# Editing a nanobody against a Novosphingobium AraC family transcriptional regulator

Target, an AraC family transcriptional regulator from Novosphingobium (possibly a single domain): MFRDAPRASRPARHHRTAGERLWHALSALAGARAILVSQRETPWASVTFSGARHSFTLRFDEAEAIEDGEHLIAVLPDHPFHIPGHLVADASVARADHTLLPAPRLELDIDILLLEAS

Starting nanobody: QVQLVESGGGLVQPGGSLRLSCAASGFSLSAYLMTWVRQAPGKGPEWIAVISKTSDFGRTDSTKGRFTISRDNAKNTLYLQMTSLKPEDTALYYCAKLAPHTLEISYRGPGTQVTVSS

Predicted structure:
């Protein structure tokens, strides 16, 4: 059975990526009702800096969750992320899409620019 | 009109300390990611510290533990506290405003010279 490998994941050797750490921080801010639709990491560099742009699409279904998403919109740009070995250079909501039919829904595209700190 | 004016450079002995200032006008420091960059003769520019809009910061390994970036939003002034200065720290130091999202330098000051020699 391909899923019976007893050593497929050992916690002491599993290293969380910067993207995983960033998602854990973002999800704590977004709340438990946020649904992660997608997460994408695009390498990014300038003459001076290197890192990655992390793009998240989150969905908030129904009124309580939509309030969580609206709160996230308000606080995200100034949230003090602390990601080991990195600096959050920019955090913004690139798109907010409210729909009412067939049911109330808020969908957010969030871009976070994460620089490598040496 | 955006302006950045650095001051506080000079001649200092190895092991000494300096505090550089960068007075900003025409924009609010709290709205942008800001950086200190240095350029030694015959070398390309080297970023040395960056401060986020929420005052988190990062430093290069070569200045880690010796240089600290900070700002005073009320005075619209950015600082670089330098300690344990070494001859290899000799360079022109300038502050720069970074463009949102791209982090390209959108404006930089003329710089202040720091010379570390015995």
């Amino acid at each position: 059975m391909f899923r019976d490998a007893p050593r497929a994941s050992r916690p002491a050797r599993h290293h969380r990526t910067a993207g995983e750490r960033l998602w854990h921080a973002l999800s704590a801010l977004a709340g438990a009702r946020a649904i992660l639709v997608s997460q994408r990491e695009t390498p990014w560099a300038s003459v001076t800096f290197s890192g990655a742009r992390h793009s998240f699409t989150l969905r908030f279904d129904e009124a309580e969750a939509i309030e969580d998403g609206e709160h996230l919109i308000a606080v995200l740009p100034d949230h003090p992320f602390h990601i080991p070995g990195h600096l959050v250079a920019d955090a913004s909501v690139a798109r907010a899409d409210h729909t009412l039919l067939p049911a109330p829904r808020l969908e957010l595209d969030i871009d976070i620019l994460l620089l490598e700190a040496s | 009109q955006v302006q950045l004016v650095e001051s506080g450079g000079g001649l200092v002995q190895p092991g000494g300390s300096l505090r550089l200032s960068c007075a900003a006008s025409g924009f609010s420091l709290s709205a942008y990611l800001m950086t200190w960059v240095r350029q030694a003769p015959g070398k390309g520019p080297e970023w040395i510290a960056v401060i986020s809009k929420t005052s988190d910061f990062g430093r290069t390994d070569s200045t880690k533990g010796r240089f600290t970036i900070s700002r005073d939003n009320a005075k619209n002034t950015l600082y670089l506290q330098m300690t344990s200065l070494k001859p290899e720290d000799t360079a022109l130091y300038y502050c720069a405003k970074l463009a949102p999202h791209t982090l390209e330098i959108s404006y930089r000051g003329p710089g202040t010279q720091v010379t570390v020699s015995s």

All structures and outcomes here are computed predictions, not measurements.

## 1. H101K and L103M

With H101K and L103M in CDR3, predicted affinity increases. The starting nanobody has no reliable placement on the target, but this variant does. Binder K101 forms a salt bridge with target D90 and a hydrogen bond to target S92, while binder M103 rests against target W44, F49, A89 and L115. Lysine's positive charge plausibly suits the aspartate, and flexible methionine the hydrophobic patch, though their contributions cannot be separated. This variant becomes the template, the design that receives further edits.

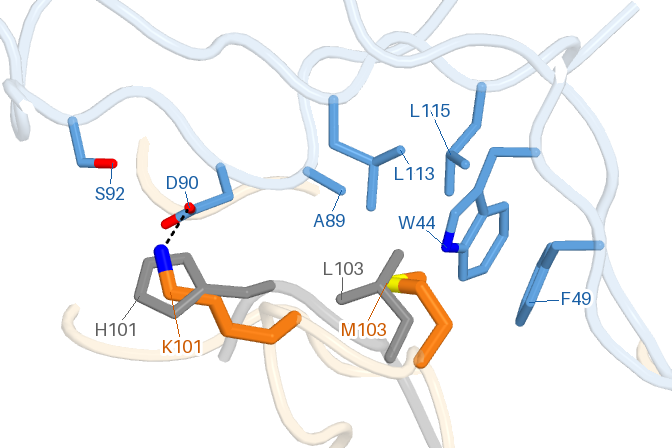
H101K and L103M, with old side chains in gray, new ones in orange, and target residues including W44, F49, D90 and S92 in blue. Each close-up shows one of several predicted models, with close polar atoms joined by dashes; the description keeps to bonds found in a majority of the models.

## 2. L33I and D56G

L33I in CDR1 and D56G in CDR2 give a poorer predicted binder. In the template, L33 lies against target A89, and D56 grazes target F81, H82, H86 and L87. The variant cannot be placed with confidence. Isoleucine branches closer to the backbone and glycine loosens a loop, so either could disturb the fit.

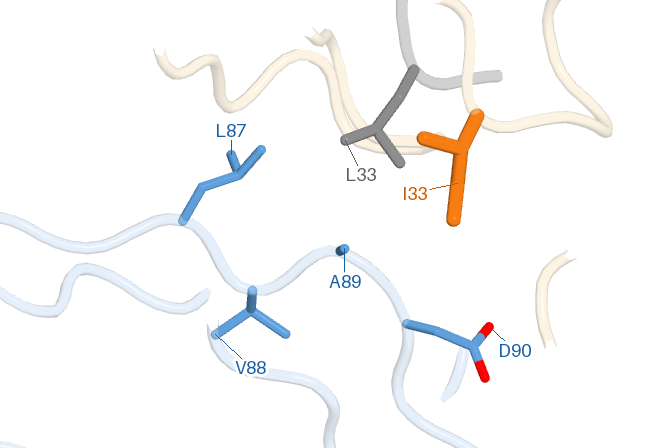
L33I beside target L87, V88, A89 and D90.

## 3. L33D and K53Q

After L33D and K53Q, predicted affinity decreases sharply. The template's L33 meets target A89, and its K53 donates a hydrogen bond to the backbone of target P77. No dependable complex emerges for the variant. Aspartate probably suits the nonpolar contact poorly, and the shorter glutamine may not reach the backbone.

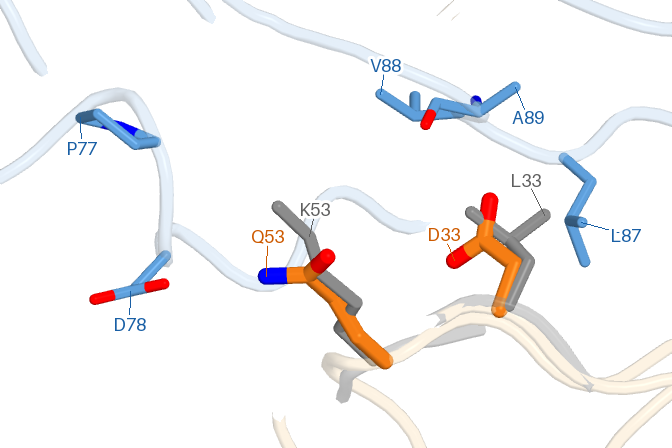
L33D and K53Q, overlaid on the template's pose, with target P77, D78, L87 and A89.

## 4. T54I and K101N

The T54I, K101N variant is predicted to bind worse. Before the edits, binder T54 sits against target P80 and binder K101 engages target D90 and S92; afterward, the binding position is uncertain. Short, neutral asparagine cannot make the salt bridge, a likely cost, although the larger isoleucine may contribute too.

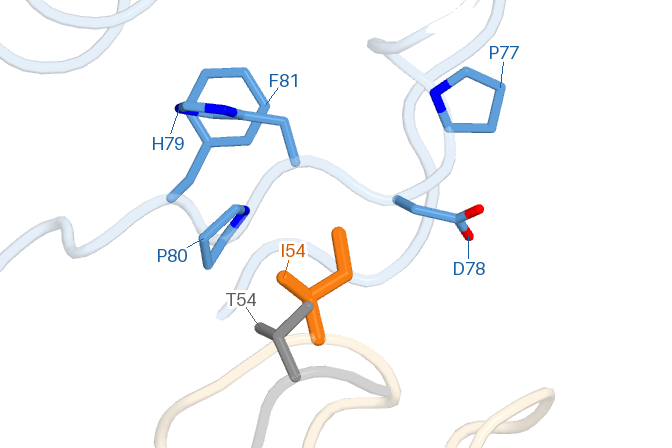
T54I, overlaid on the template's pose, near target P77 through F81.

## 5. T54E and T102I

T54E with T102I makes a much poorer predicted binder. The template's T54 contacts target P80, while its T102 only brushes target W44 and S46. The variant lacks a trustworthy pose. Glutamate might be repelled by nearby target D78, but its effect cannot be told apart from that of losing the hydroxyl at binder position 102.

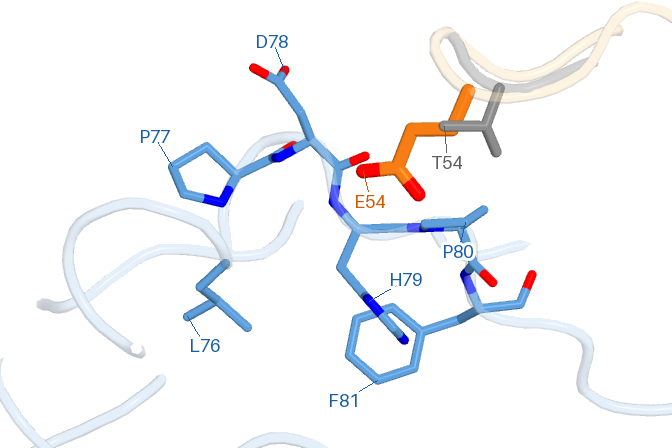
T54E, overlaid on the template's pose, near target L76 through F81.

## 6. L33I and D56Q

With L33I and D56Q, predicted affinity decreases. Binder I33 keeps leucine's contact with target A89. Binder Q56 goes beyond aspartate's glancing contacts, lying against target P80 and H82 and hydrogen bonding to the latter. However, binder K53 loses its hydrogen bond to the backbone of target P77, and binder P100 leaves target D90. These losses may outweigh the local gain. Since L33I retains a defined pose here, the uncertain placement in trial 2 seems to depend on its glycine.

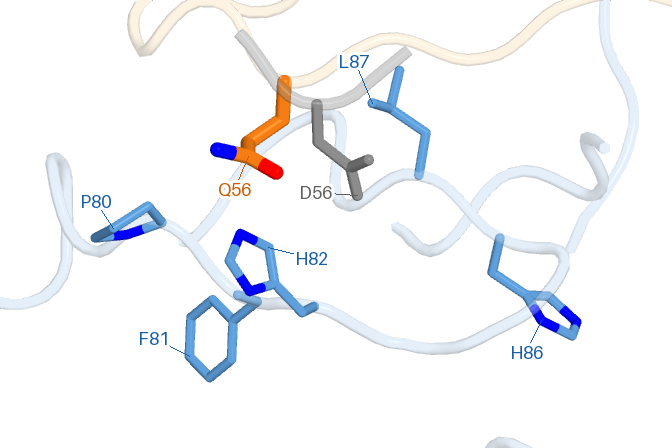
D56Q with target P80, F81, H82, H86 and L87.

## 7. L33F and S52G

The nanobody carrying L33F and S52G is predicted to bind far worse. Template residues L33 and S52 touch target A89 and L87, respectively, whereas the variant finds no convincing site. Phenylalanine may crowd this target strand, while glycine removes a contacting side chain and could make CDR2 too mobile.

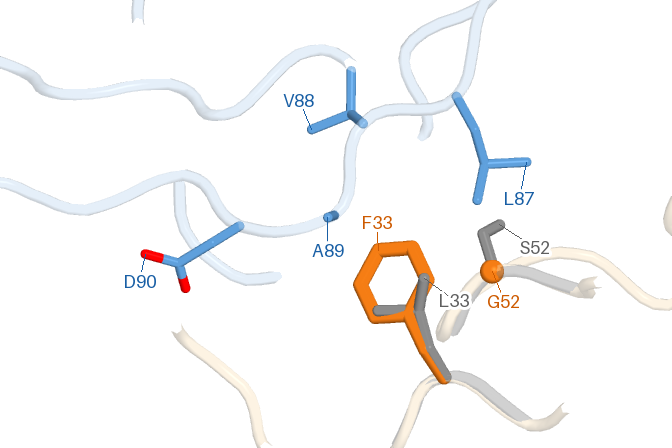
L33F and S52G, overlaid on the template's pose, along target L87 through D90.

## 8. T54L and P100L

T54L and P100L together decrease predicted affinity. In the template, T54 meets target P80 and P100 meets target D90. The variant's placement is too uncertain to assign contacts. Added bulk at either site, or the loss of proline's restraint on CDR3, could be responsible.

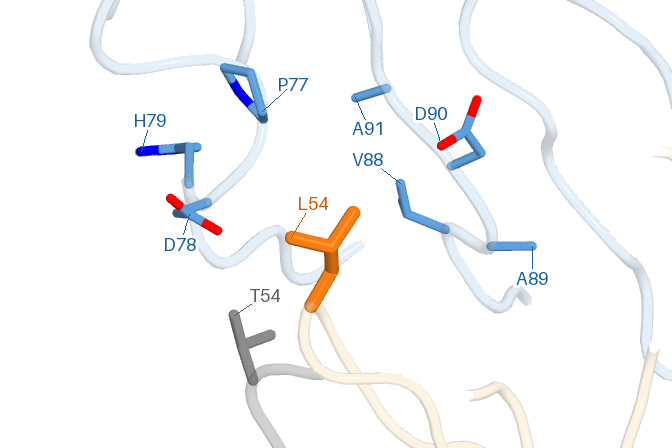
T54L with target P77 through H79 and V88 through A91.

## 9. P100F and M103W

With P100F and M103W, predicted affinity falls steeply. Binder P100 lies against target D90 in the template, and binder M103 covers target W44, F49, A89 and L115. The edited nanobody has no reliable pose. Although that patch is hydrophobic, large rigid rings may not fit where proline and a pliable methionine do.

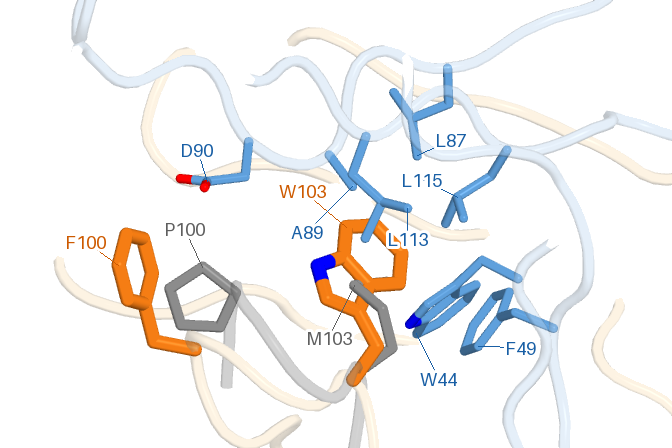
P100F and M103W with target W44, F49, A89, D90 and L115.

## 10. K101S and T102S

K101S plus T102S yields a poorer predicted binder. The template's K101 bonds with target D90 and S92, and its T102 skims target W44 and S46; the variant's position is unresolved. As in trial 4, removing the positive charge is a plausible cause, though a second edit again accompanies it.

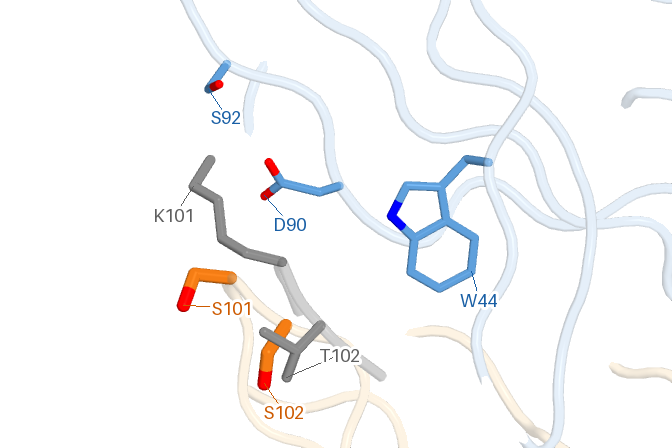
K101S and T102S, overlaid on the template's pose, with target W44, D90 and S92.

## 11. T54G and G58L

With T54G and G58L in CDR2, predicted affinity increases greatly. Binder G58 only grazes target A117, but L58 nestles among target G85, H86, L87, L115, E116 and A117. Binder G54 gives up threonine's contact with target P80 and has no lasting partner.

Elsewhere, binder framework residue W47 gains contact with target A117, and binder D56 settles against target H82 with a hydrogen bond. Binder P100 and M103 lose their contacts with target D90 and L115, respectively. Leucine appears to fill unused surface, and glycine may let the loop adjust, but the gain belongs to the pair. Both edits enter the template.

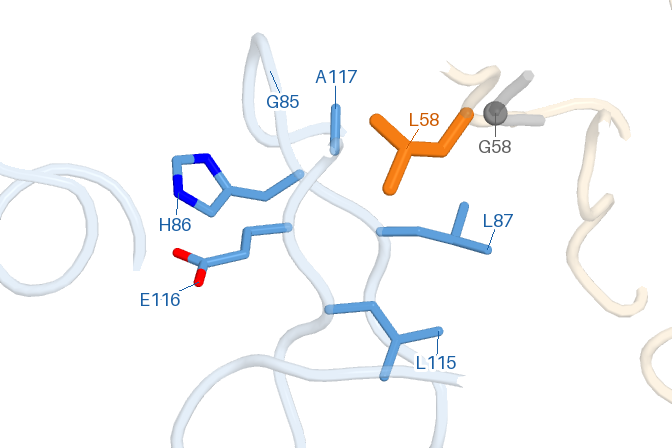
G58L with target G85, H86, L87, L115, E116 and A117.

## 12. D56M and L58Y

D56M and L58Y produce a far poorer predicted binder than the new template. Binder D56 hydrogen bonds to target H82 and contacts target L87, whereas M56 holds no consistent contact. Binder Y58 keeps only a faint touch on target A117 out of leucine's broad footprint. Binder D61 also loses its backbone hydrogen bond with target S118, although binder M103 regains target L115. Tyrosine may be too large for this site, and methionine cannot reproduce aspartate's polar interaction.

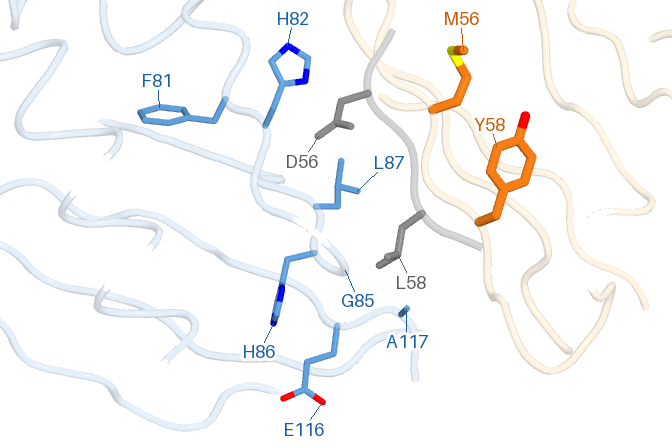
D56M and L58Y with target H82, G85, H86, L87 and A117.

## 13. L33R and F57R

The L33R, F57R variant is predicted to bind much worse. The template's L33 rests on target A89 and its F57 lightly touches target L87. With the arginines, no credible complex forms in the prediction. Long, charged side chains probably suit this nonpolar stretch poorly, echoing the variant with aspartate at binder position 33.

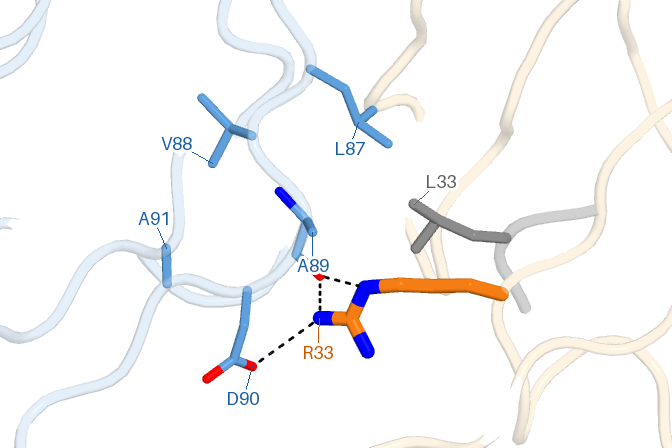
L33R beside target L87 through A91.

## 14. S52N and P100G

Following S52N and P100G, predicted affinity decreases. Binder N52 sits more fully against target L87 than serine does. Binder G100 brushes target A89, D90 and L113, where the template's proline has no persistent contact, and binder M103 regains target L115. These contacts do not explain the decline; extra flexibility in CDR3 is one possibility.

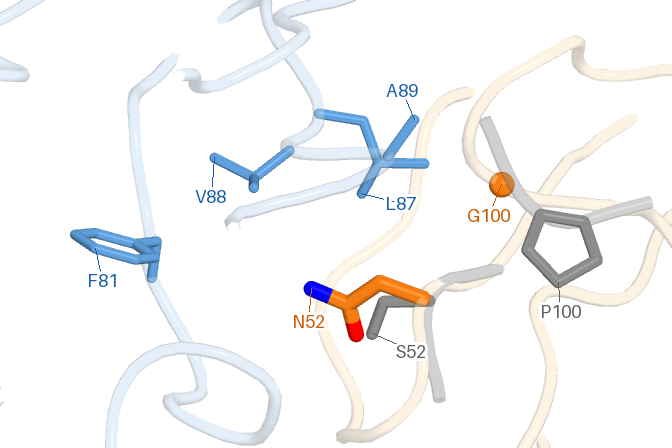
S52N and P100G with target F81, L87, V88 and A89.

## 15. S52I and K101L

S52I combined with K101L decreases predicted affinity by a wide margin. In the template, S52 just reaches target L87 and K101 pairs with target D90. The variant cannot be positioned reliably. Leucine offers that aspartate neither charge nor hydrogen bonding, a likely penalty, and isoleucine may also crowd CDR2.

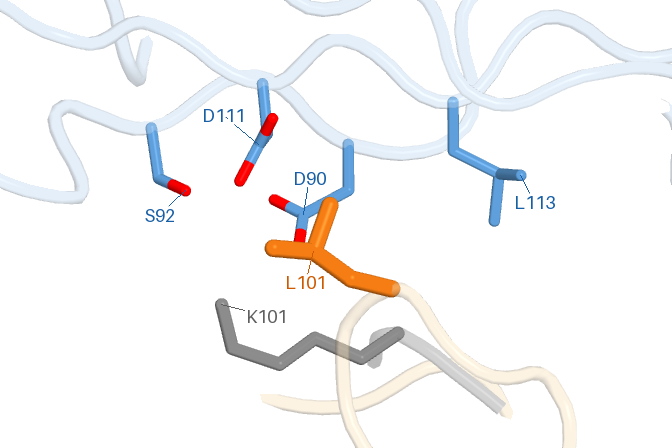
K101L with target D90, S92, D111 and L113.

## 16. A31K and Y32N

A31K and Y32N in CDR1 leave predicted affinity about the same. Binder K31 forms a salt bridge with target D78, where alanine has no stable contact; binder position 32 has none before or after. Binder S52 and P100 gain contact with target L87 and D90, respectively, and binder D56 hydrogen bonds to the backbone of target I83.

Meanwhile, binder K53 loses its own bridge to target D78, and binder W47 and D56 part from target A117 and L87, respectively. One lysine seems to replace another, with gains and losses roughly cancelling. The template stays unchanged.

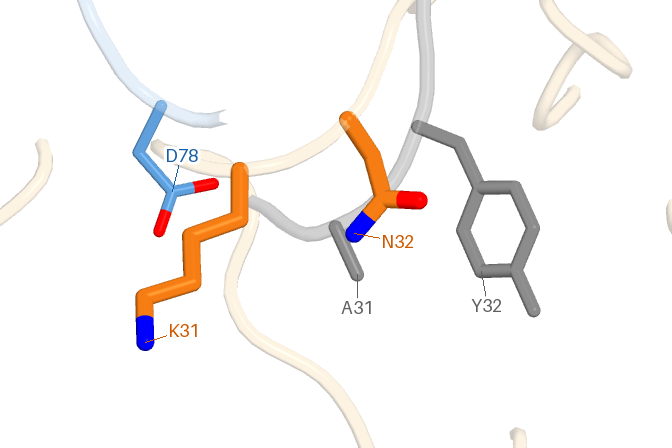
A31K and Y32N with target D78.

## The resulting design

The best design is the trial 11 template, carrying T54G, G58L, H101K and L103M. It is predicted to bind far better than the starting nanobody, with a confidently modelled interface.

Final sequence: QVQLVESGGGLVQPGGSLRLSCAASGFSLSAYLMTWVRQAPGKGPEWIAVISKGSDFLRTDSTKGRFTISRDNAKNTLYLQMTSLKPEDTALYYCAKLAPKTMEISYRGPGTQVTVSS

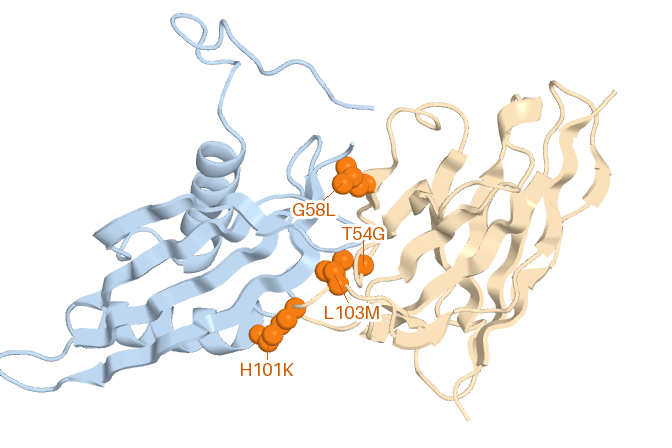
The whole final complex, with the target in pale blue, the binder in pale orange and side chains that differ from the start as orange spheres.

## What this target wants from a binder

The predictions favor nonpolar cover for target W44, F49, L87, A89 and L115. On the binder, that means leucine at 33 against target A89, leucine at 58 between target G85–L87 and L115–A117, and flexible methionine at 103 over target W44, F49 and A89. Binder T35, W47, V50 and L98 also surround target F49, though no trial tests them.

Around this core, the predictions favor matched polar partners: binder K101 with target D90, binder K53 with target D78, and binder D56 with target H82. Binder D61 adds a backbone hydrogen bond with target S118. The preferred design also has glycine at 54 and proline at 100, which lack steady target contacts and may act through loop shape.

Because the edits come in pairs, warnings about single positions are inferences. The predictions disfavor charge at binder position 33, aromatic rings at 33, 58, 100 or 103, side chains larger than threonine at 54, and the tested replacements of S52, D56, P100 and K101. A new contact alone does not ensure higher predicted affinity, especially when it displaces an existing one.